A nanobody against a dTTP/UTP pyrophosphatase

The target, a dTTP/UTP pyrophosphatase from unclassified Caldilineaceae: MNTPPMTSDTTSRGGILVLASASPRRQAFLRALGLPVHLHPANVDESPLPNETPDCMTLRLASLKAETARRDLPSEPPAEPALLLGLDTTVVHAGDILGKPKDTLEAESFLRRLRTGPHEVCTGYCLINLQTGRRRTGVHVSRLTMRNYTDAEIDRYVQIGDPFDKAGGYALQDRDFNPVARLDGCAASVMGMPVHDLLHLLRDEAGWPVSRDFGAVCVRLTGRACCQTS

The starting binder, a nanobody of 119 residues: QVQLQESGGGLVQAGGSLRLSCAASGTTISRYGMGWYRQAPGKQREWVAGIDSGGKTAYADFVKGRFTISRDNAKNTVFLQMNSLKPEDTAVYYCNRLGLDDLDDSAPWGKGTQVTVSS

Modelled complex:
Amino acid sequence: MNTPPMTSDTTSRGGILVLASASPRRQAFLRALGLPVHLHPANVDESPLPNETPDCMTLRLASLKAETARRDLPSEPPAEPALLLGLDTTVVHAGDILGKPKDTLEAESFLRRLRTGPHEVCTGYCLINLQTGRRRTGVHVSRLTMRNYTDAEIDRYVQIGDPFDKAGGYALQDRDFNPVARLDGCAASVMGMPVHDLLHLLRDEAGWPVSRDFGAVCVRLTGRACCQTS
Amino acid sequence: QVQLQESGGGLVQAGGSLRLSCAASGTTISRYGMGWYRQAPGKQREWVAGIDSGGKTAYADFVKGRFTISRDNAKNTVFLQMNSLKPEDTAVYYCNRLGLDDLDDSAPWGKGTQVTVSS
Repeated sequence: MNTPPMTSDTTSRGGILVLASASPRRQAFLRALGLPVHLHPANVDESPLPNETPDCMTLRLASLKAETARRDLPSEPPAEPALLLGLDTTVVHAGDILGKPKDTLEAESFLRRLRTGPHEVCTGYCLINLQTGRRRTGVHVSRLTMRNYTDAEIDRYVQIGDPFDKAGGYALQDRDFNPVARLDGCAASVMGMPVHDLLHLLRDEAGWPVSRDFGAVCVRLTGRACCQTS
Repeated sequence: QVQLQESGGGLVQAGGSLRLSCAASGTTISRYGMGWYRQAPGKQREWVAGIDSGGKTAYADFVKGRFTISRDNAKNTVFLQMNSLKPEDTAVYYCNRLGLDDLDDSAPWGKGTQVTVSS
């Protein structure tokens, strides 16, 4: 019996996944899952629209990144499966979108604010099948509660961490600060890659097999066993 | 400085068992996911098993059903019970906190503990 449970090489899949993101975390997830990733970051205006909800903004930006990257690609449908993935991650506290902090004071302000109550992390995705033109979209929402970390911990993290390229001013994966006490949702999605949702779409659109141990990849890369559902 | 000290390795015949320990100092591991990794000669280090802060576990396919990871937060220690050992399990075994930087050669790793499975 031939059982190629991800022991099959990536060339047997026959295709590429174009990632419209420069995020090293997103790249790391896709590579750990053995996906044939090629990068094509897209620069877009990330400003919210008037009265735009966080869910809608996140989906719109993910879609805009995918479509912007698509315009740089050949218009002729490829012979092999080719998928294009746009992603956007947004931090929401008390209805407010917390973007990347502009300076040390704003980073400290975000971290003091976030310990006062739960917040949400929304990751939107847009997957474009380059052979058919079909788009698959969604938004994954996780609810987080911070530890009651001290002002001294905040100061240390801001001083020696790098909060400025991260929405909300923090990284779930920071090994020393480790700010999150409880996560209801998906740690991979909080880090910018909603692995569970995406793998099923990749199978549906390109026939790429879903790794039976993708939950183990999430535990390995996030330190959390939150990817347990089908 | 975080220090991780692996122990419990040794020489064992195929089908045998070993229990590895990883004692941590310089940090309290109770708030972190912890993992075991292994590296055979001439191969890259590979993840074996993980346990999150709440005690939920995950295993690589090649050890599933044979190995059990556990933790004792009061002793700041992580364990790997290895049963039904095979010659291909021969490697140096390491522990570390789980996360993306387990793929980074600059990460602080301990000396590991040698496991050798004969015949």

Both chains are numbered sequentially, without an antibody numbering scheme. The site is rich in arginine. It includes a target helix carrying Ala216, Val219 and Arg220, the loop after it around Gly223 and Ala225, another loop bearing Arg175 and Asn178, and the helical Arg25. The binder meets it with all three complementarity-determining loops (CDRs) and part of its framework.

Nothing here is measured: structures and binding outcomes alike are computed predictions. Each variant carries substitutions in the binder and is compared with the baseline, the best design so far.

1. G99P/D102E changes CDR3, where Gly99 shares a backbone hydrogen bond with target Arg220 and Asp102 only grazes that arginine. Would you keep this variant or drop it? Keep it; predicted binding improves, and it becomes the baseline. Pro99 rests against target Gln173 and Thr222, its backbone hydrogen-bonding to target Arg175, while Glu102 forms a salt bridge with target Arg220. Proline probably steadies the loop and glutamate adds reach, though this pairing cannot separate their contributions.

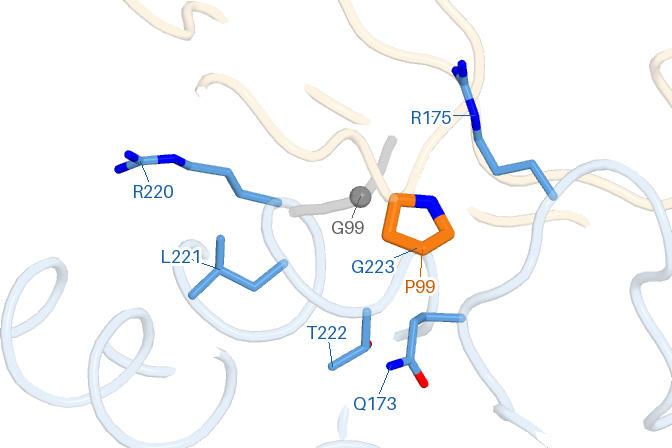
G99P, with the old residue in gray, the new in orange and target residues, including Gln173, Arg175, Arg220 and Thr222, in blue. Each close-up shows one of several predicted models, with close polar atoms joined by dashes; only those that persist from model to model count as bonds in the text.

2. D101E lengthens a CDR3 aspartate that lightly touches target Arg25. Does it leave binding unchanged? No, predicted binding goes down, so Asp101 stays. Glu101 finds no lasting partner, and binder Tyr32 loses its hydrogen bond to the backbone of target Arg175. The shorter acid seems to fit this spot better.

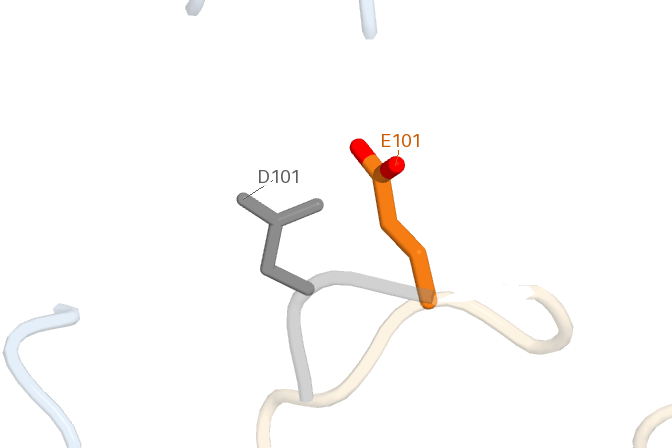
D101E, with the old binder laid onto the new pose and no target residue close enough to draw.

3. P99I replaces the proline lying against target Gln173 and Thr222. How is the thermodynamic favourability of binding affected? In the prediction it falls sharply, and Pro99 stays. The variant has no reliable docking arrangement, so its contacts cannot be read. Isoleucine is also nonpolar, but lacks the ring that restrains the backbone, which may be what this position needs.

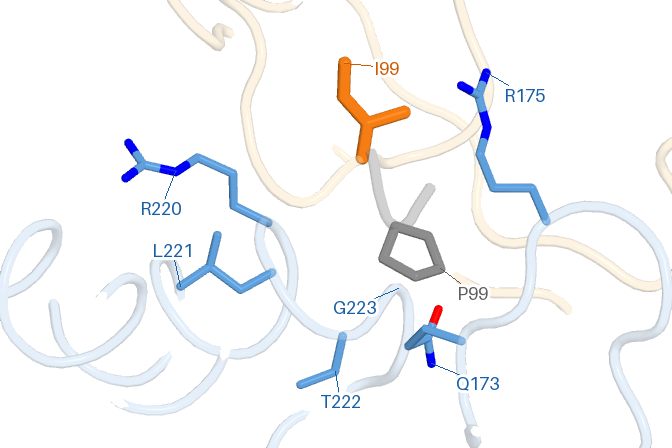
P99I beside target Gln173, Arg175 and Thr222.

4. D52S alters CDR2, where Asp52 leans on target Arg224 and hydrogen-bonds to the backbone of target Ala225. Would you keep it or drop it? Keep it; modelled binding improves, and Ser52 joins the baseline. Serine still touches target Arg224, but the hydrogen bond is gone, and binder Leu98 loses contact with target Val219. These contacts do not explain the gain. Perhaps a small neutral group costs less to shield from water than a carboxylate.

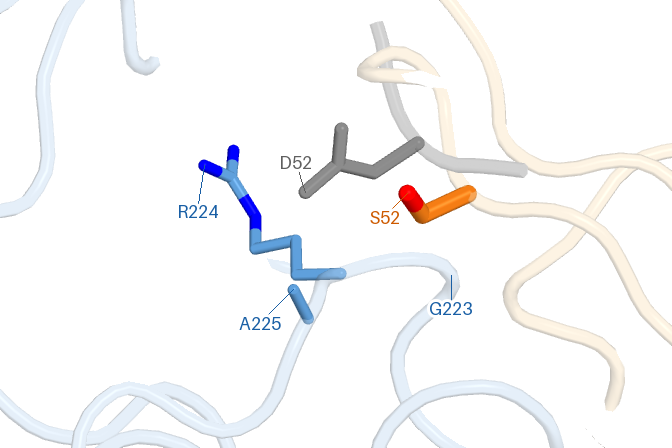
D52S beside target Gly223, Arg224 and Ala225.

5. P99G restores the original glycine, removing the ring that meets target Gln173 and Thr222. Does this leave binding unchanged? No, computed binding drops steeply, and the proline is retained. Gly99 makes backbone hydrogen bonds with target Arg25 and Arg220, and binder Leu98 regains target Val219. Around target Arg175, binder Arg97 rearranges its hydrogen bonds, while binder Tyr32 and Asn96 lose theirs. This lone substitution shows that Pro99 matters in itself, probably through both packing and loop shape.

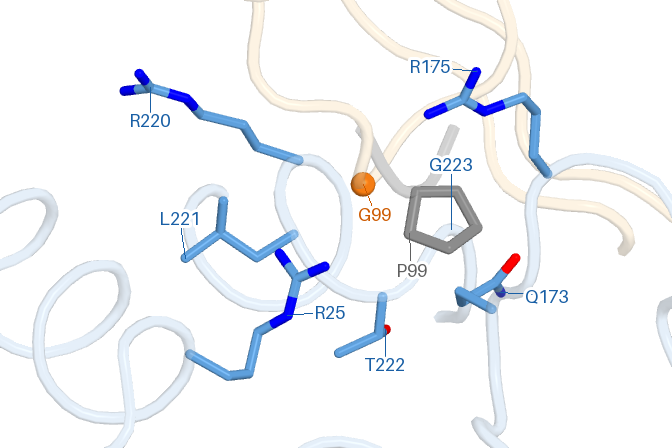
P99G with target Arg25, Gln173, Arg175, Arg220 and Thr222.

6. P99V/L100D exchanges that same proline, seated on target Gln173 and Thr222, along with Leu100, which now just brushes target Arg175. What happens to the favourability of binding? It is predicted to fall a long way, and the baseline stands. No dependable pose emerges. Losing proline could be enough, given the isoleucine and glycine results, so the effect of Asp100 remains unknown.

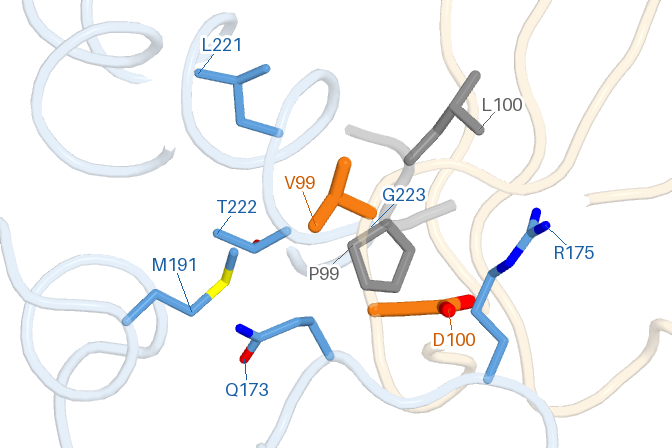
P99V/L100D laid onto the baseline's pose, near target Gln173, Arg175, Met191 and Thr222.

7. Y32Q/R97Q changes two neighbours of target Arg175. Tyr32, in CDR1, hydrogen-bonds to its backbone and lies against it and target Asn178. Arg97, in CDR3, packs against it despite their like charges, hydrogen-bonds to it through the binder backbone, and forms a salt bridge with target Asp176. Keep or drop? Drop it; predicted binding suffers. Both glutamines make only glancing contact. The lost salt bridge is a plausible cause, although neither substitution is tested alone.

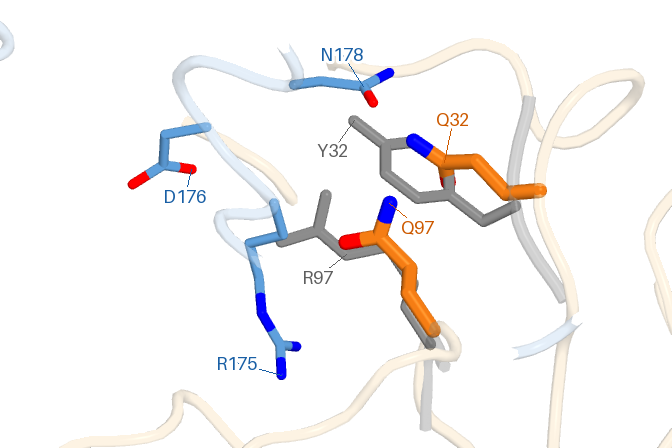
Y32Q/R97Q beside target Arg175, Asp176 and Asn178.

8. Y32N/G50N replaces the tyrosine on target Arg175 and Asn178, together with Gly50, which grazes target Val219 at the start of CDR2. Is binding unchanged? No, it is predicted to be far weaker, and the variant is set aside. There is no trustworthy pose to inspect. A side chain at position 50 might crowd the interface, but this pair alone cannot assign the cause.

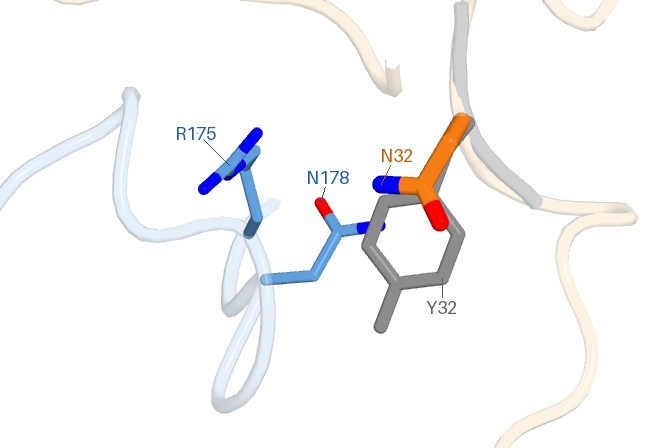
Y32N, one of the two substitutions, beside target Arg175 and Asn178.

9. Y32N/L103W again removes the tyrosine from target Arg175 and Asn178, and also replaces Leu103, a CDR3 residue with no consistent target contact. How does the favourability of binding respond? It goes up in the prediction, making this the new baseline. Asn32 hardly touches the tyrosine's former partners, but Trp103 settles against target Pro24, Arg25 and Ala28. Covering this helical patch with a broad ring is the likely benefit. Asn32 is evidently tolerated here, which casts suspicion on Asn50 in the previous variant.

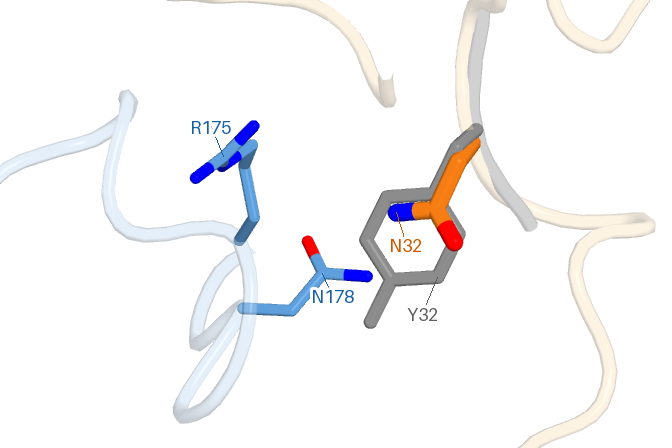
Y32N, one substitution of this pair, with target Arg175 and Asn178.

10. L98I swaps the CDR3 leucine resting on target Gly223 for its isomer. Would you keep it or drop it? Drop it; modelled binding suffers badly. The variant cannot be placed on the target with confidence. Isoleucine branches closer to the backbone, so the result suggests that shape matters here as well as hydrophobicity.

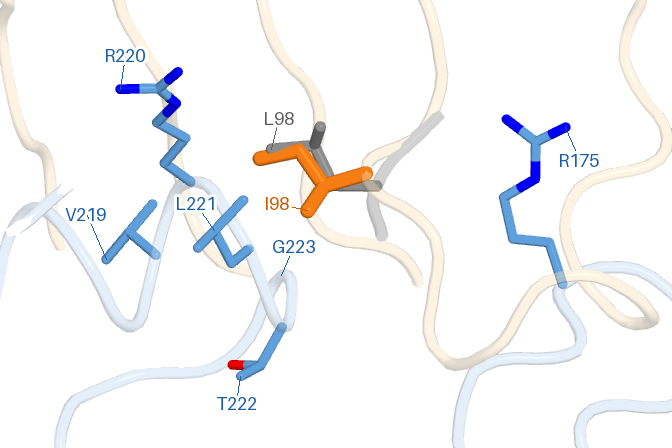
L98I laid onto the baseline's pose, near target Val219, Arg220 and Gly223.

11. I51F/K56V changes CDR2, where Ile51 skims target Val219 and Lys56 lies against target Ala225. Does it leave binding unchanged? No, computed binding goes down, and neither substitution is kept. The new residues make much the same contacts as the old. Elsewhere, binder Arg31, Trp47 and Leu98 gain contacts, while binder Asn96 loses its hydrogen bond to target Arg175. That loss may contribute, but the contacts offer no clear explanation.

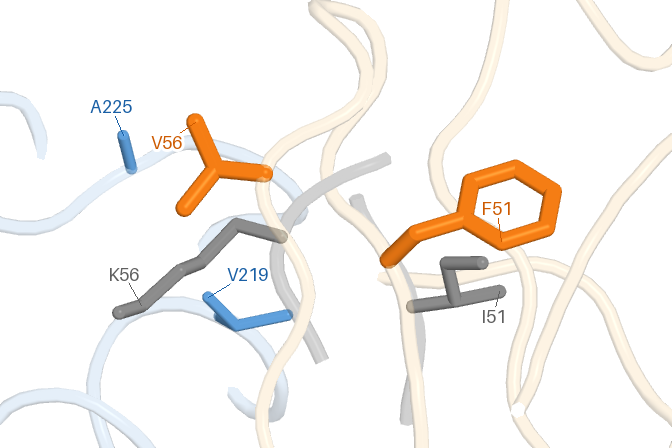
I51F/K56V beside target Val219 and Ala225.

12. N32Y/S52Y replaces Asn32, in faint contact with target Arg175 and Asn178, and Ser52, which sits against target Arg224. How is the favourability of binding affected? It is expected to fall sharply, so the baseline holds. No convincing pose is found. Since earlier baselines accommodate Tyr32, the bulky ring at position 52 is the likelier problem.

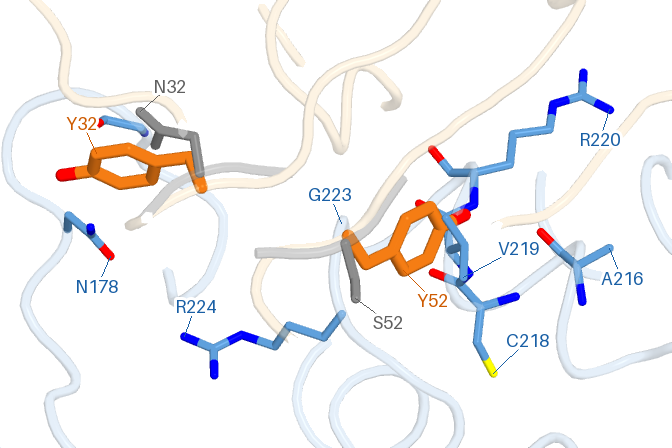
N32Y/S52Y laid onto the baseline's pose, near target Arg175, Asn178, Val219 and Arg224.

13. R97K/L98F exchanges the arginine engaging target Arg175 and Asp176, and the leucine on target Gly223. Keep or drop? Drop it; predicted binding is far poorer. Again the docking is too uncertain to give contacts. Lysine preserves the charge but lacks arginine's flat, multiply bonding tip, and phenylalanine may overfill leucine's space. Either could be responsible.

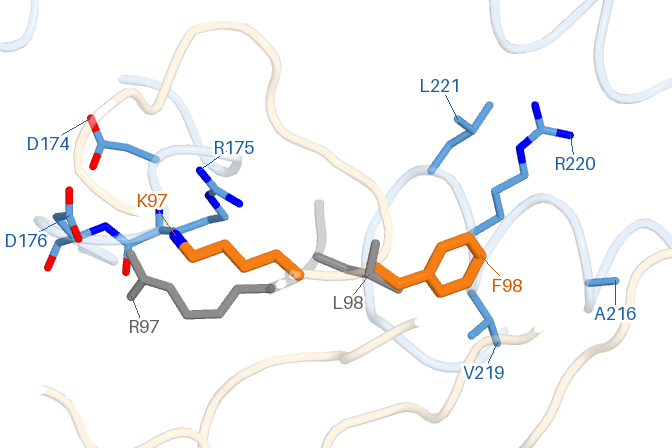
R97K/L98F laid onto the baseline's pose, near target Arg175, Asp176 and Val219.

14. W103V shrinks the side chain covering target Pro24, Arg25 and Ala28. Is binding unchanged? No, modelled binding drops greatly, and Trp103 stays. Val103 has no stable contact, and binder Asn96 and Arg97 lose hydrogen bonds to target Arg175, although binder Arg31 gains contacts with target Arg147 and Asn178. This single substitution supports the tryptophan's importance: neither valine nor the original leucine appears large enough to span the gap.

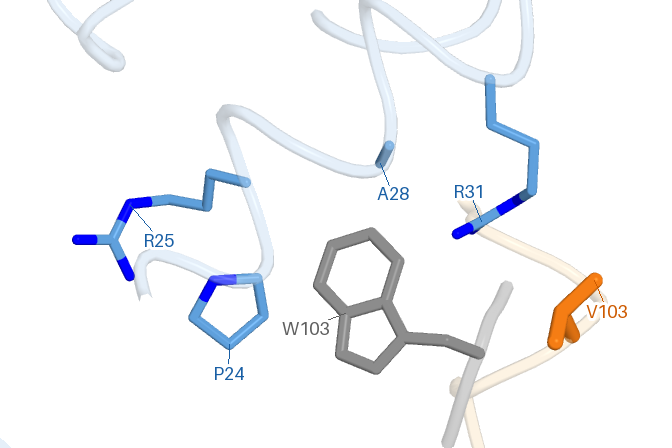
W103V beside target Pro24, Arg25, Ala28 and Arg31.

15. N32Y/S52N changes the asparagine near target Arg175 and Asn178, and the serine against target Arg224. What happens to the favourability of binding? The prediction falls steeply, and the variant is discarded. It has no credible pose. Aspartate, tyrosine and asparagine all accompany poorer predictions than serine, suggesting limited room at position 52. However, the latter two both come with N32Y, which could itself be unsuitable once Trp103 is present.

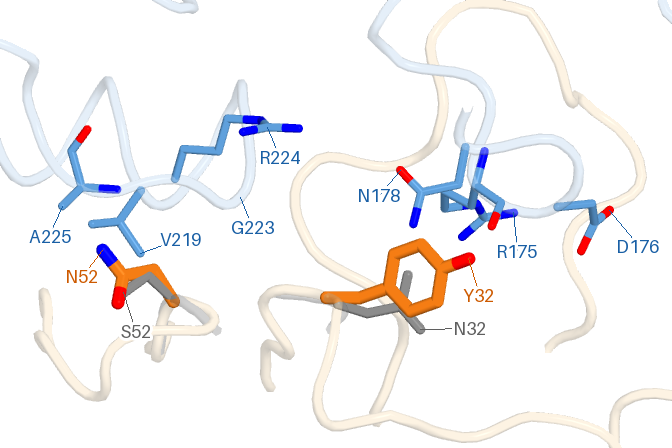
N32Y/S52N laid onto the baseline's pose, near target Arg175, Asn178, Arg224 and Ala225.

16. L100Y/E102Q replaces Leu100, which grazes target Arg175, and Glu102, the salt-bridge partner of target Arg220. Would you keep it or drop it? Drop it; computed binding suffers heavily. Tyr100 only brushes those two arginines, and Gln102 holds no regular contact. Binder Arg31 and Leu98 gain contacts, but binder Asn96 loses its bond to target Arg175. Removing the charge at 102 is a likely cause, though the tyrosine may share responsibility.

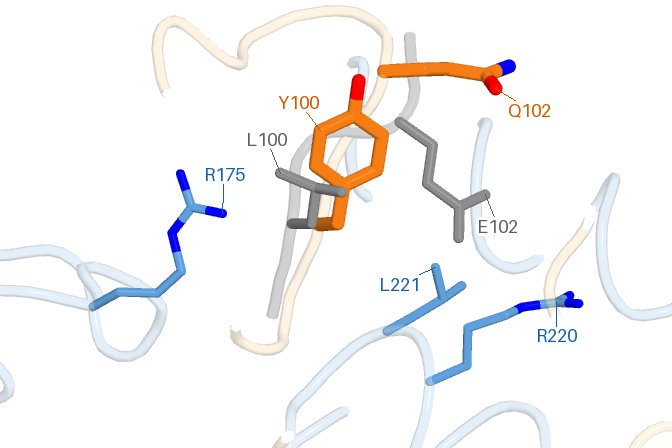
L100Y/E102Q beside target Arg175, Arg220 and Leu221.

The best design overall is variant 9, carrying Y32N/D52S/G99P/D102E/L103W. It is predicted to bind far better than the starting nanobody, with a confidently modelled interface.

Its sequence: QVQLQESGGGLVQAGGSLRLSCAASGTTISRNGMGWYRQAPGKQREWVAGISSGGKTAYADFVKGRFTISRDNAKNTVFLQMNSLKPEDTAVYYCNRLPLDEWDDSAPWGKGTQVTVSS

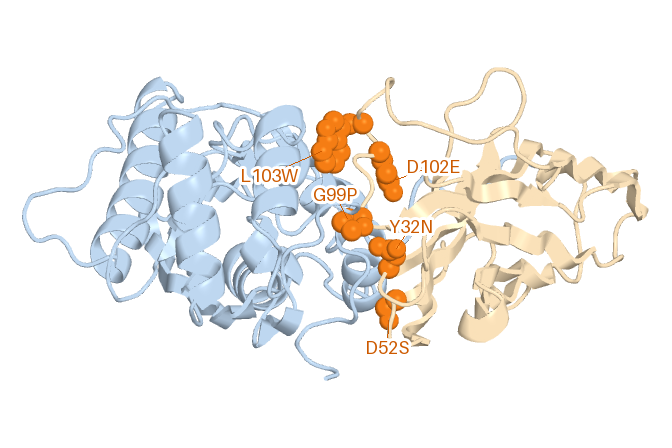
The final complex, with the target in pale blue, the binder in pale orange and side chains that differ from the start as orange spheres.

The predictions favour an interface carried mainly by CDR3. Single substitutions give the clearest support for a rigid proline at 99 against target Gln173 and Thr222, a large tryptophan ring at 103 over target Pro24, Arg25 and Ala28, and leucine at 98 on target Gly223. They also favour the short Asp101, which in the final model forms a salt bridge with target Arg25, and the small, neutral Ser52 beside target Arg224.

Paired substitutions suggest keeping the negative Glu102 opposite target Arg220, and the positive Arg97 at target Arg175 and Asp176. Binder Asn96 also hydrogen-bonds to target Arg175, a bond missing from several poorer variants. Binder Trp47, Lys56 and Ala58 complete the packing along target Ala216, Val219, Arg220 and Ala225.

The predictions discourage replacing Pro99, shrinking Trp103, lengthening Asp101 or putting isoleucine at 98. Less certainly, they argue against enlarging positions 50 and 52 or neutralising positions 97 and 102. At this site, even a chemically conservative substitution can weaken predicted binding.